The starting design is a 92-residue minibinder that lays two helices against a PadR family transcriptional regulator from Bacillota. Every structure and binding effect described here is a prediction model's estimate, plausible but never measured.

Target sequence: MDGQMKKGVLELCILHEVAKKETYGYEILNTIGGVFPGMDRSTVYGVLRRLNADGSTEARMGSGESGGPQRRYYRITESGRAALRELTAEWNAILGAVRKLGIER

Starting binder sequence: SLSESDRRLMDRVDGRMDRLMNRFVERVRSSGASDAEEYIDEKVPELVNRYLEVSDRVVKLLKEGRREEALRELERFFDRMDELVERARRGR

The predicted pose of the binder on its target:
Amino acid sequence: MDGQMKKGVLELCILHEVAKKETYGYEILNTIGGVFPGMDRSTVYGVLRRLNADGSTEARMGSGESGGPQRRYYRITESGRAALRELTAEWNAILGAVRKLGIER
Amino acid sequence: SLSESDRRLMDRVDGRMDRLMNRFVERVRSSGASDAEEYIDEKVPELVNRYLEVSDRVVKLLKEGRREEALRELERFFDRMDELVERARRGR
């Protein structure tokens, strides 16, 4: 998968995960690594940094809902929710287009 | 929005962090310690968290045109990480 295409898919996936509840960077790395075996952690760091710098996520120090060590948690912003909706719509349009072309697997 | 040069820098340091974490895990696992996996499970999330804090601070410095300060922050971080990898031993 092309590097730019991977980054777009990662933006969607990461925003989706953070929208469910606040999460920290290592948890995101684990989730993404489980879904996309072979995805470089360096790509995930870059996407996380870009989303935060663009205001789609914000970070805070905390211990999570159950306690535990202090970690940098990401949460989605209103700007991030708007981006998530747009990325989701674009993804669904891509799925529809590839199905119409007969690309199934 | 970072310059092209600053984006390339951050891409390189992300890769350096990934390789360094691989070396750290390998070194701890090869130490023979019975608690190696437990130590990895505790330490790796801490190191990833620290890197993300540092990389955000570095990006802020780069956006402010303070490239020398950003480079110093990165070198301090990786110097400490290299020491950690070199000191990885059986049990700790």
């Amino acid at each position: 998968m092309d590097g730019q295409m991977k980054k777009g898919v990662l933006e969607l996936c990461i925003l989706h995960e953070v929208a469910k509840k606040e999460t920290y960077g290592y948890e995101i790395l684990n989730t993404i690594g489980g879904v996309f075996p072979g995805m470089d952690r360096s790509t995930v760091y870059g996407v996380l940094r870009r989303l935060n710098a663009d205001g789609s996520t914000e970070a805070r120090m905390g211990s999570g809902e159950s306690g535990g060590p202090q970690r940098r948690y990401y949460r989605i912003t209103e700007s991030g929710r708007a981006a998530l909706r747009e990325l989701t719509a674009e993804w669904n349009a891509i799925l529809g287009a590839v199905r119409k072309l007969g690309i199934e697997r | 929005s970072l310059s092209e040069s600053d984006r390339r820098l951050m891409d390189r340091v992300d890769g350096r962090m990934d390789r360094l974490m691989n070396r750290f895990v390998e070194r701890v696992r090869s130490s023979g310690a019975s608690d190696a996996e437990e130590y990895i499970d505790e330490k790796v999330p801490e190191l990833v968290n620290r890197y993300l804090e540092v990389s955000d601070r570095v990006v802020k410095l780069l956006k402010e045109g303070r490239r020398e300060e950003a480079l110093r922050e990165l070198e301090r971080f990786f110097d400490r990480m290299d020491e950690l990898v070199e000191r990885a031993r059986r049990g700790r």

On the binder's first helix, Asp14 and Asp18 form salt bridges with target Arg49 and Arg41, respectively, while Met17 rests on target Tyr45. The second helix runs from target Tyr26 and Leu29 past Arg71, Arg72 and Tyr45 to Arg49. Each trial alters the parent sequence, the best binder design up to that point.

## Trial 1: Val48 and Val59

Binder Val48, which touches target Tyr26 and Leu29, changes to Ile, and Val59, against target Arg49, to Met. Predicted binding is weaker, and the parent sequence stays. Both larger side chains keep their partners, but binder Leu52 leaves target Leu48, while binder Ser55 gains a hydrogen bond to target Arg49. The added bulk may shift the second helix.

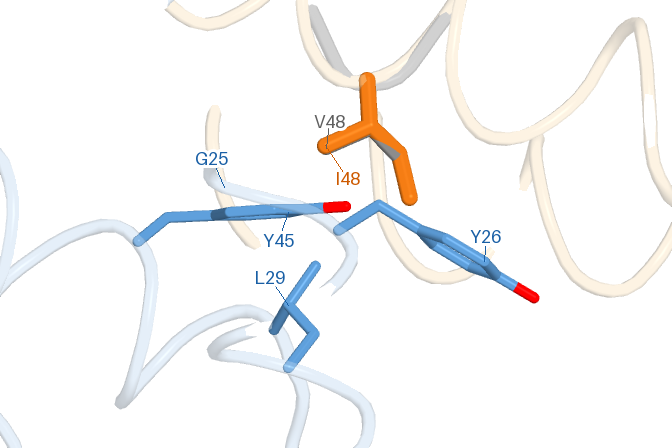
Val48 to Ile near target Gly25, Tyr26, Leu29 and Tyr45, with the old side chain gray, the new one orange and the target's residues blue. In every panel, a dashed line is a polar contact in that particular model; some don't hold up in repeat predictions, and the text doesn't count them.

## Trial 2: Val44 and Leu52

The changes are Val44 to Tyr and Leu52 to Lys. The valine meets target Tyr26, and the leucine sits among target Tyr45, Leu48 and Tyr74. By the model, this variant is far less likely to bind. It cannot be placed reliably, perhaps because lysine brings a charge into a largely nonpolar site, although the bulky tyrosine could also contribute.

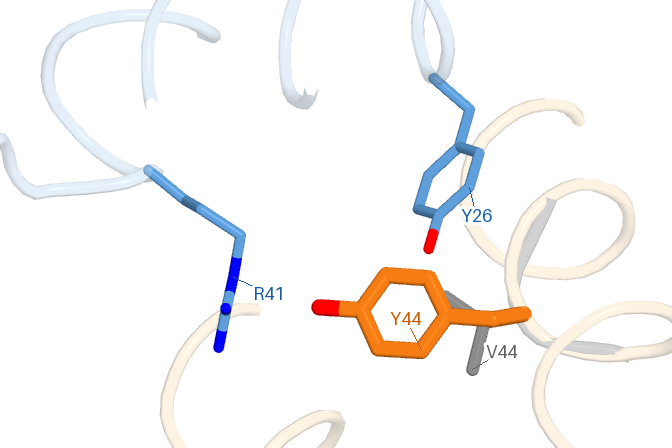
Val44 to Tyr, overlaid on the parent's pose, with target Tyr26 and Arg41.

## Trial 3: Asn49 and Tyr51

Binder Asn49, which lies along target Arg71 and Arg72 and hydrogen-bonds to the latter's backbone, becomes Tyr. Binder Tyr51, against target Tyr45, becomes Phe. The pair is predicted to be very damaging, and no dependable complex emerges. A ring may be unable to replace the amide at the target's backbone, but the lost hydroxyl at position 51 is not tested separately.

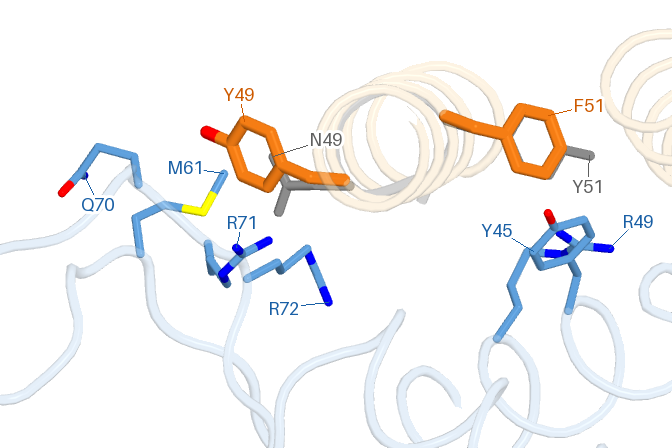
Asn49 to Tyr and Tyr51 to Phe, with target Tyr45, Arg71 and Arg72.

## Trial 4: Pro45 and Leu52

Pro45 to Val alters a contact with target Tyr26, and Leu52 to Arg alters those with target Tyr45, Leu48 and Tyr74. Predicted affinity is much lower. The binder's position is uncertain, as it is with lysine at 52, suggesting that a positive charge is unwelcome so near target Arg72.

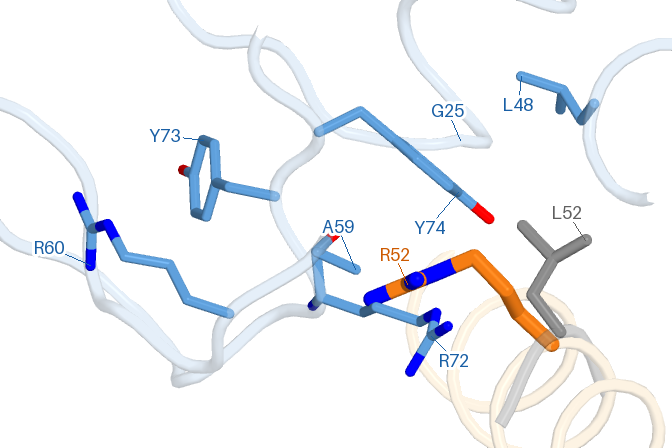
Leu52 to Arg, overlaid on the parent's pose, with target Gly25, Leu48, Arg72 and Tyr74.

## Trial 5: Pro45 and Glu53

Binder Pro45, on target Tyr26, again changes to Val, while Glu53, alongside target Arg72, changes to Tyr. The result is expected to be a much weaker binder. Valine still reaches target Tyr26, but the new tyrosine lies against target Met61. Removing an acid beside an arginine may be costly, as may losing the fit of proline against an aromatic ring.

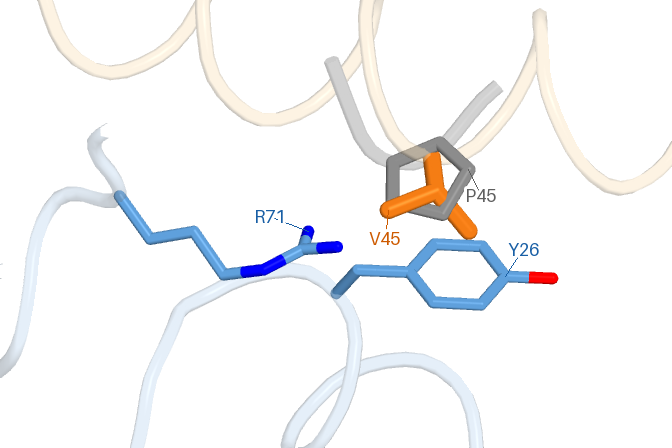
Pro45 to Val, with target Tyr26 and Arg71.

## Trial 6: Gly15 and Asn49

Binder Gly15, which only grazes target Ser42, becomes Glu, and Asn49, bonded to the backbone of target Arg72, becomes Gln. Predicted binding is stronger, and this variant becomes the parent sequence.

Binder Glu15 now rests against target Ser42, while Gln49 preserves the backbone hydrogen bond and the contacts with target Arg71 and Arg72. Binder Asp56 fits less closely against target Arg72 but keeps their salt bridge. Replacing glycine probably steadies the first helix and adds contact surface, though the longer amide may share the credit.

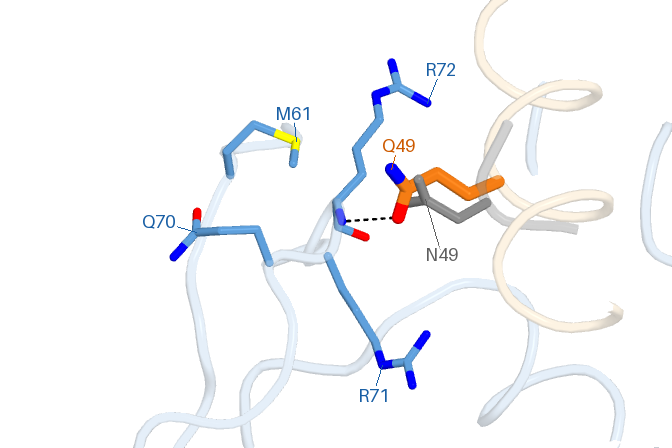
Asn49 to Gln, with target Met61, Gln70, Arg71 and Arg72.

## Trial 7: Val48 and Asp56

Val48 to Ile, at target Tyr26 and Leu29, is paired with Asp56 to Ile, at the salt bridge with target Arg72. Predicted affinity falls sharply. Binder Ile48 keeps the same neighbors, while Ile56 merely brushes target Arg49, Asn52, Arg72 and Tyr74. The missing charge pair is a likely cause, although Ile48 also features in the setback of trial 1.

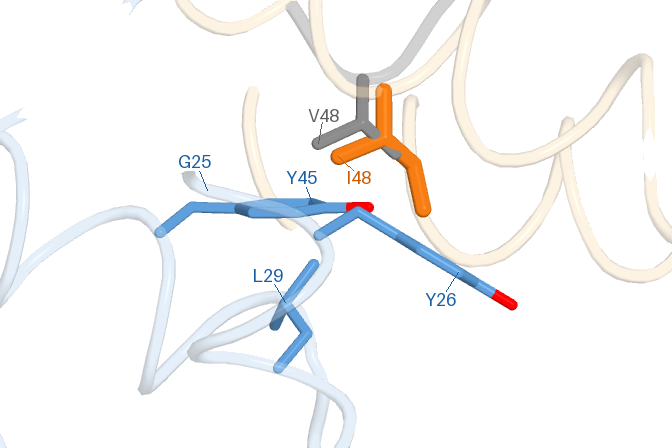
Val48 to Ile, with target Gly25, Tyr26, Leu29 and Tyr45.

## Trial 8: Asp18 and Glu53

Binder Asp18, the salt-bridge partner of target Arg41, changes to Lys, and Glu53, beside target Arg72, to Phe. The model finds binding far less likely and offers no trustworthy arrangement. Two acids are gone from a face that meets arginines, and the lysine would presumably repel target Arg41.

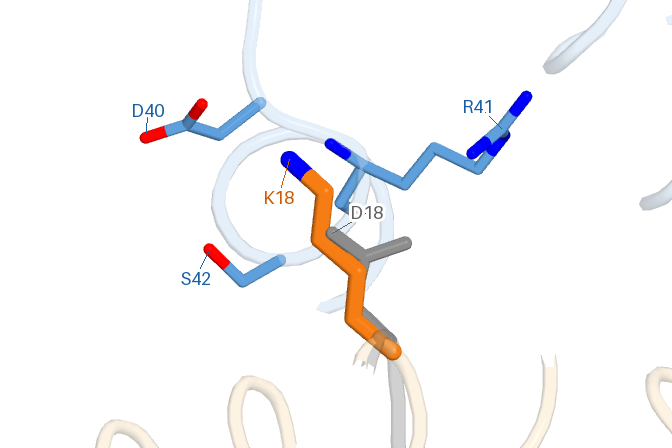
Asp18 to Lys, overlaid on the parent's pose, with target Asp40, Arg41 and Ser42.

## Trial 9: Met10 and Leu52

The changes are Met10 to Phe and Leu52 to Ile. In the parent sequence, the methionine touches target Arg49 and the leucine touches target Tyr45 and Leu48. Predicted binding is much weaker.

Both replacements keep those partners, and binder Ile52 adds target Gly25. Nearby contacts rearrange: binder Val44 leaves target Tyr26, binder Val48 trades target Leu29 for Tyr45, and binder Gln49 gives up packing against target Arg72 while reaching Tyr24 and the Gly25 backbone. Isoleucine branches closer to the main chain than leucine and may reseat the helix, though the phenylalanine could also matter.

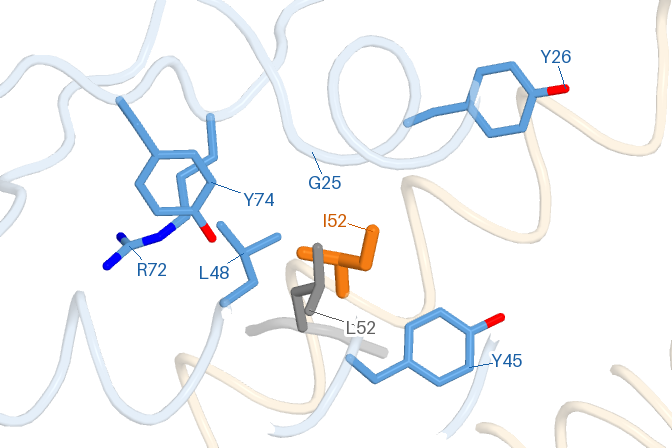
Leu52 to Ile, with target Gly25, Tyr45, Leu48 and Tyr74.

## Trial 10: Met10 and Asp18

Binder Met10, on target Arg49, becomes Leu, and Asp18, paired with target Arg41, becomes Glu. These changes are predicted to be strongly damaging.

Leucine stays on target Arg49, glutamate keeps the salt bridge, and new bonds appear, including one between binder Asp11 and target Arg50. However, the glutamate approaches the like charge of target Asp40, and binder Asp14 and Glu53 lose target Ser42 and Arg72, respectively. This mixture does not explain so large a decline.

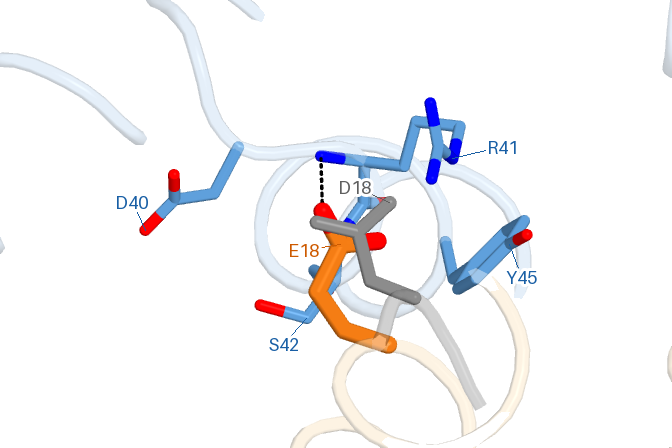
Asp18 to Glu, with target Asp40, Arg41, Ser42 and Tyr45.

## Trial 11: Asp18 and Gln49

Asp18 to Asn changes the partner of target Arg41, and Gln49 to Val changes the residue bonded to the backbone of target Arg72. A far weaker binder is expected, with no clear placement on the target. Asparagine cannot form a salt bridge and valine's side chain cannot hydrogen-bond, so each helix probably loses a polar anchor.

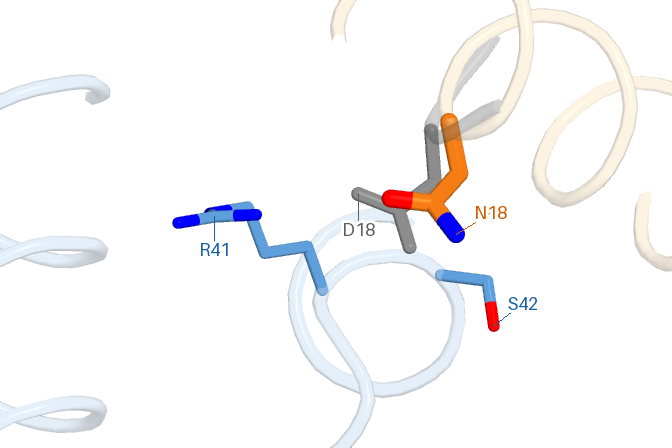
Asp18 to Asn, overlaid on the parent's pose, with target Arg41 and Ser42.

## Trial 12: Pro45 and Gln49

Binder Pro45, against target Tyr26, changes to Glu, while Gln49, along target Arg71 and Arg72, returns to Asn. Predicted affinity is far lower. The glutamate keeps its contact and adds a salt bridge to target Arg71, but the asparagine bonds to the backbone of target Gln70 instead of Arg72. Since asparagine reaches target Arg72 in the starting design, the new charge pair may be pulling this region out of register.

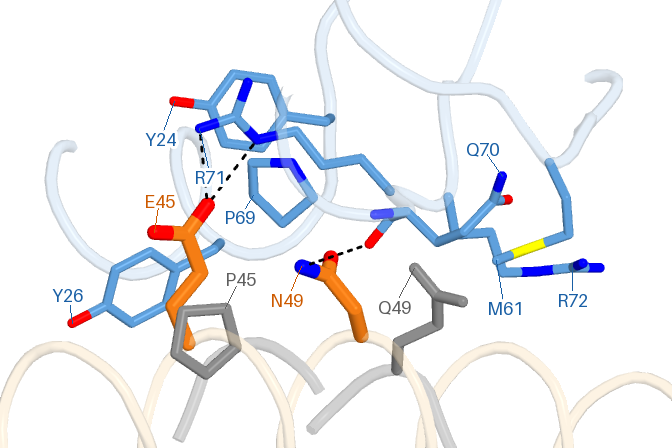
Gln49 to Asn and Pro45 to Glu, with target Tyr26, Gln70, Arg71 and Arg72.

## Trial 13: Glu15 and Val59

Binder Glu15, on target Ser42, becomes Leu, and Val59, on target Arg49, becomes Thr. The pair is predicted to be advantageous, and both changes enter the parent sequence.

Each new residue keeps its predecessor's partner, and the gains appear elsewhere. Binder Ser55 hydrogen-bonds to target Arg49, binder Asp56 touches target Asn52, and binder Lys63 bonds to the backbone of target Ala53. Threonine, shaped like valine but more polar, may help this end of the helix settle, while leucine may support the first helix.

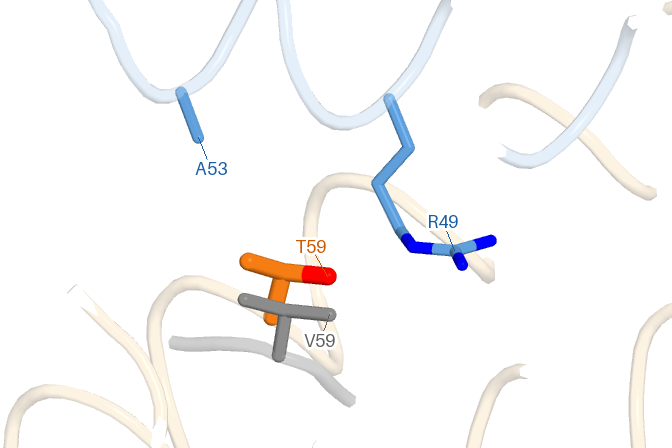
Val59 to Thr, with target Arg49 and Ala53.

## Trial 14: Leu15 and Leu52

Binder Leu15, at target Ser42, changes to Arg, and Leu52, now against target Gly25 and Leu48, to Glu. By the model, the variant is less likely to bind, and it is set aside.

The arginine still touches target Ser42, while the glutamate turns to form a salt bridge with target Arg72 and a hydrogen bond with target Tyr74. The contacts gained in trial 13 disappear. The new polar bonds may partly repay the lost nonpolar packing, which would fit a milder decline than with lysine or arginine at 52.

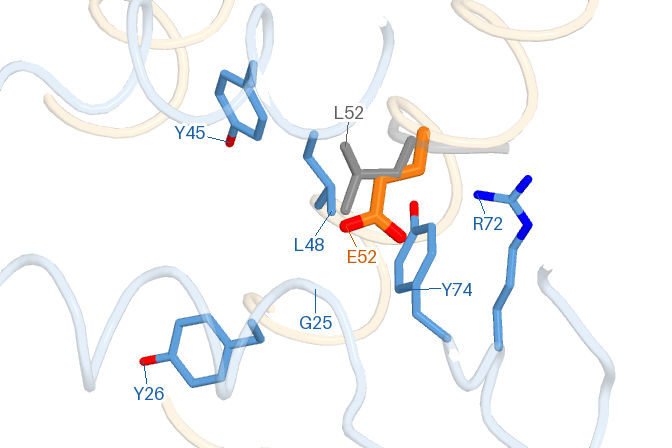
Leu52 to Glu, with target Gly25, Leu48, Arg72 and Tyr74.

## Trial 15: Asp18 and Pro45

Binder Asp18, paired with target Arg41, and Pro45, resting on target Tyr26, both change to Ser. Predicted binding weakens greatly. Binder Ser18 turns to target Asp40 and Ser42, while Ser45 stays on the tyrosine and hydrogen-bonds to target Arg71. Binder Leu15, Glu53 and Asp56 all lose packing. The serines' hydrogen bonds seem a poor exchange for that packing and the salt bridge.

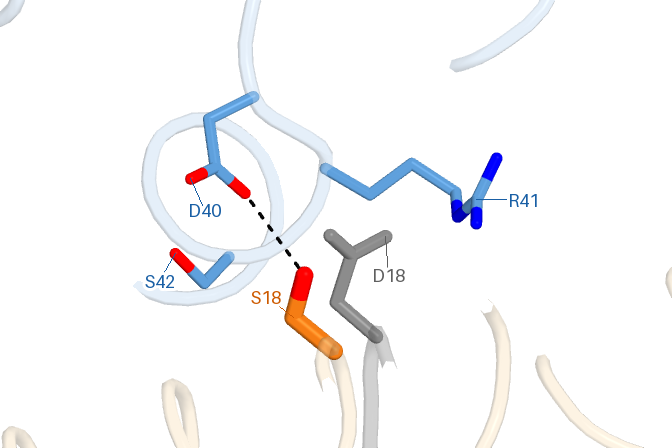
Asp18 to Ser, with target Asp40, Arg41 and Ser42.

## Trial 16: Asp14 and Met17

Binder Asp14 pairs with target Arg49 and touches target Ser42 and Tyr45, and binder Met17 leans on the same tyrosine. Both change to His. The variant is expected to be a much weaker binder, and its docking is unresolved. Rigid, mostly neutral rings probably reproduce neither the aspartate's charge nor the methionine's flexible fit.

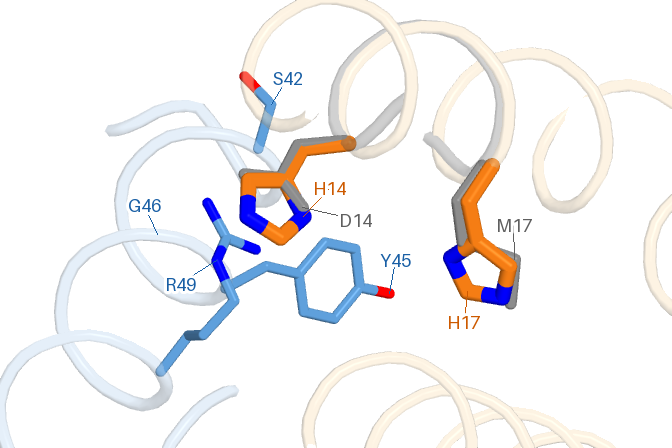
Asp14 to His and Met17 to His, overlaid on the parent's pose, with target Ser42, Tyr45, Gly46 and Arg49.

## Trial 17: Asp14 and Asp18

Asp14 to Ser and Asp18 to Pro replace the partners of target Arg49 and Arg41, respectively. Binding becomes far less likely in the model, which settles on no convincing complex. Neither salt bridge can form, and proline in mid-helix may also distort the binder's backbone.

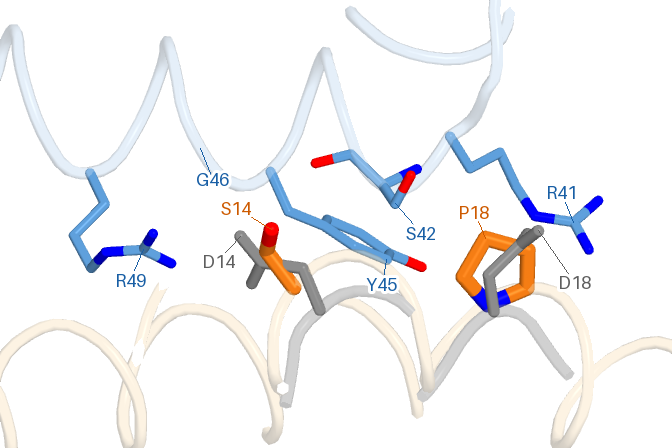
Asp14 to Ser and Asp18 to Pro, overlaid on the parent's pose, with target Arg41, Ser42, Tyr45 and Arg49.

## Trial 18: Met10 and Asn22

Binder Met10, against target Arg49, becomes Tyr, and Asn22, hydrogen-bonded to target Arg41, becomes Asp. Predicted affinity is much lower. The tyrosine stays on its arginine and the aspartate gains a salt bridge to target Arg41, yet binder Leu15, Asp56 and Thr59 lose target Ser42, Asn52 and Arg49, respectively. The ring may fit less readily than methionine and displace its neighbors, though the two changes cannot be separated.

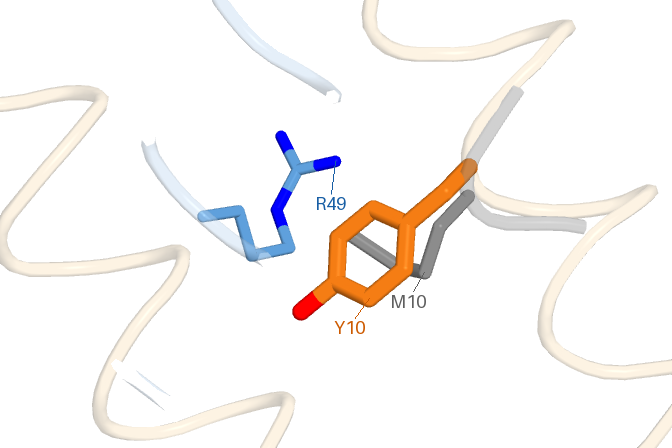
Met10 to Tyr, with target Arg49.

## The final design and the target's preferences

The best design is that of trial 13, which is expected to be a stronger binder than the start and has a confidently predicted interface. It carries Gly15 to Leu, Asn49 to Gln and Val59 to Thr.

Final binder sequence: SLSESDRRLMDRVDLRMDRLMNRFVERVRSSGASDAEEYIDEKVPELVQRYLEVSDRVTKLLKEGRREEALRELERFFDRMDELVERARRGR

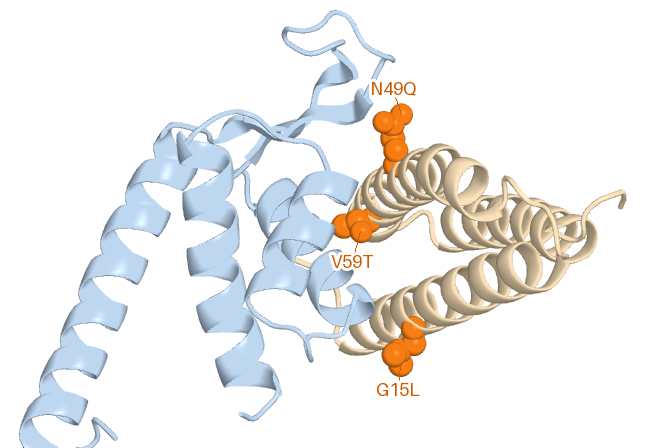
The whole final complex, with the target pale blue, the binder pale orange and the side chains that differ from the start as orange spheres.

The predictions favor a binder that surrounds a compact nonpolar center with acids facing the target's arginines. Binder Asp14, Asp18 and Asp56 pair with target Arg49, Arg41 and Arg72, respectively. Binder Met17 and Tyr51 cover target Tyr45, binder Val44, Pro45 and Val48 gather around target Tyr26, and binder Leu52 fits against target Gly25 and Leu48. The favored design also has an amide at 49 that reaches the backbone of target Arg72, a helix-forming residue such as leucine at 15, and threonine at 59.

Because every change comes with a second one, the preferences at single positions remain inferences. The predictions argue against removing the paired aspartates or lengthening the one at 18, placing a charge at 52 (especially a positive one), putting isoleucine at 48 or 52, and replacing binder Met10 or Pro45 with the residues tried. They also disfavor a new salt bridge that comes at the expense of the packing and hydrogen bonds around it.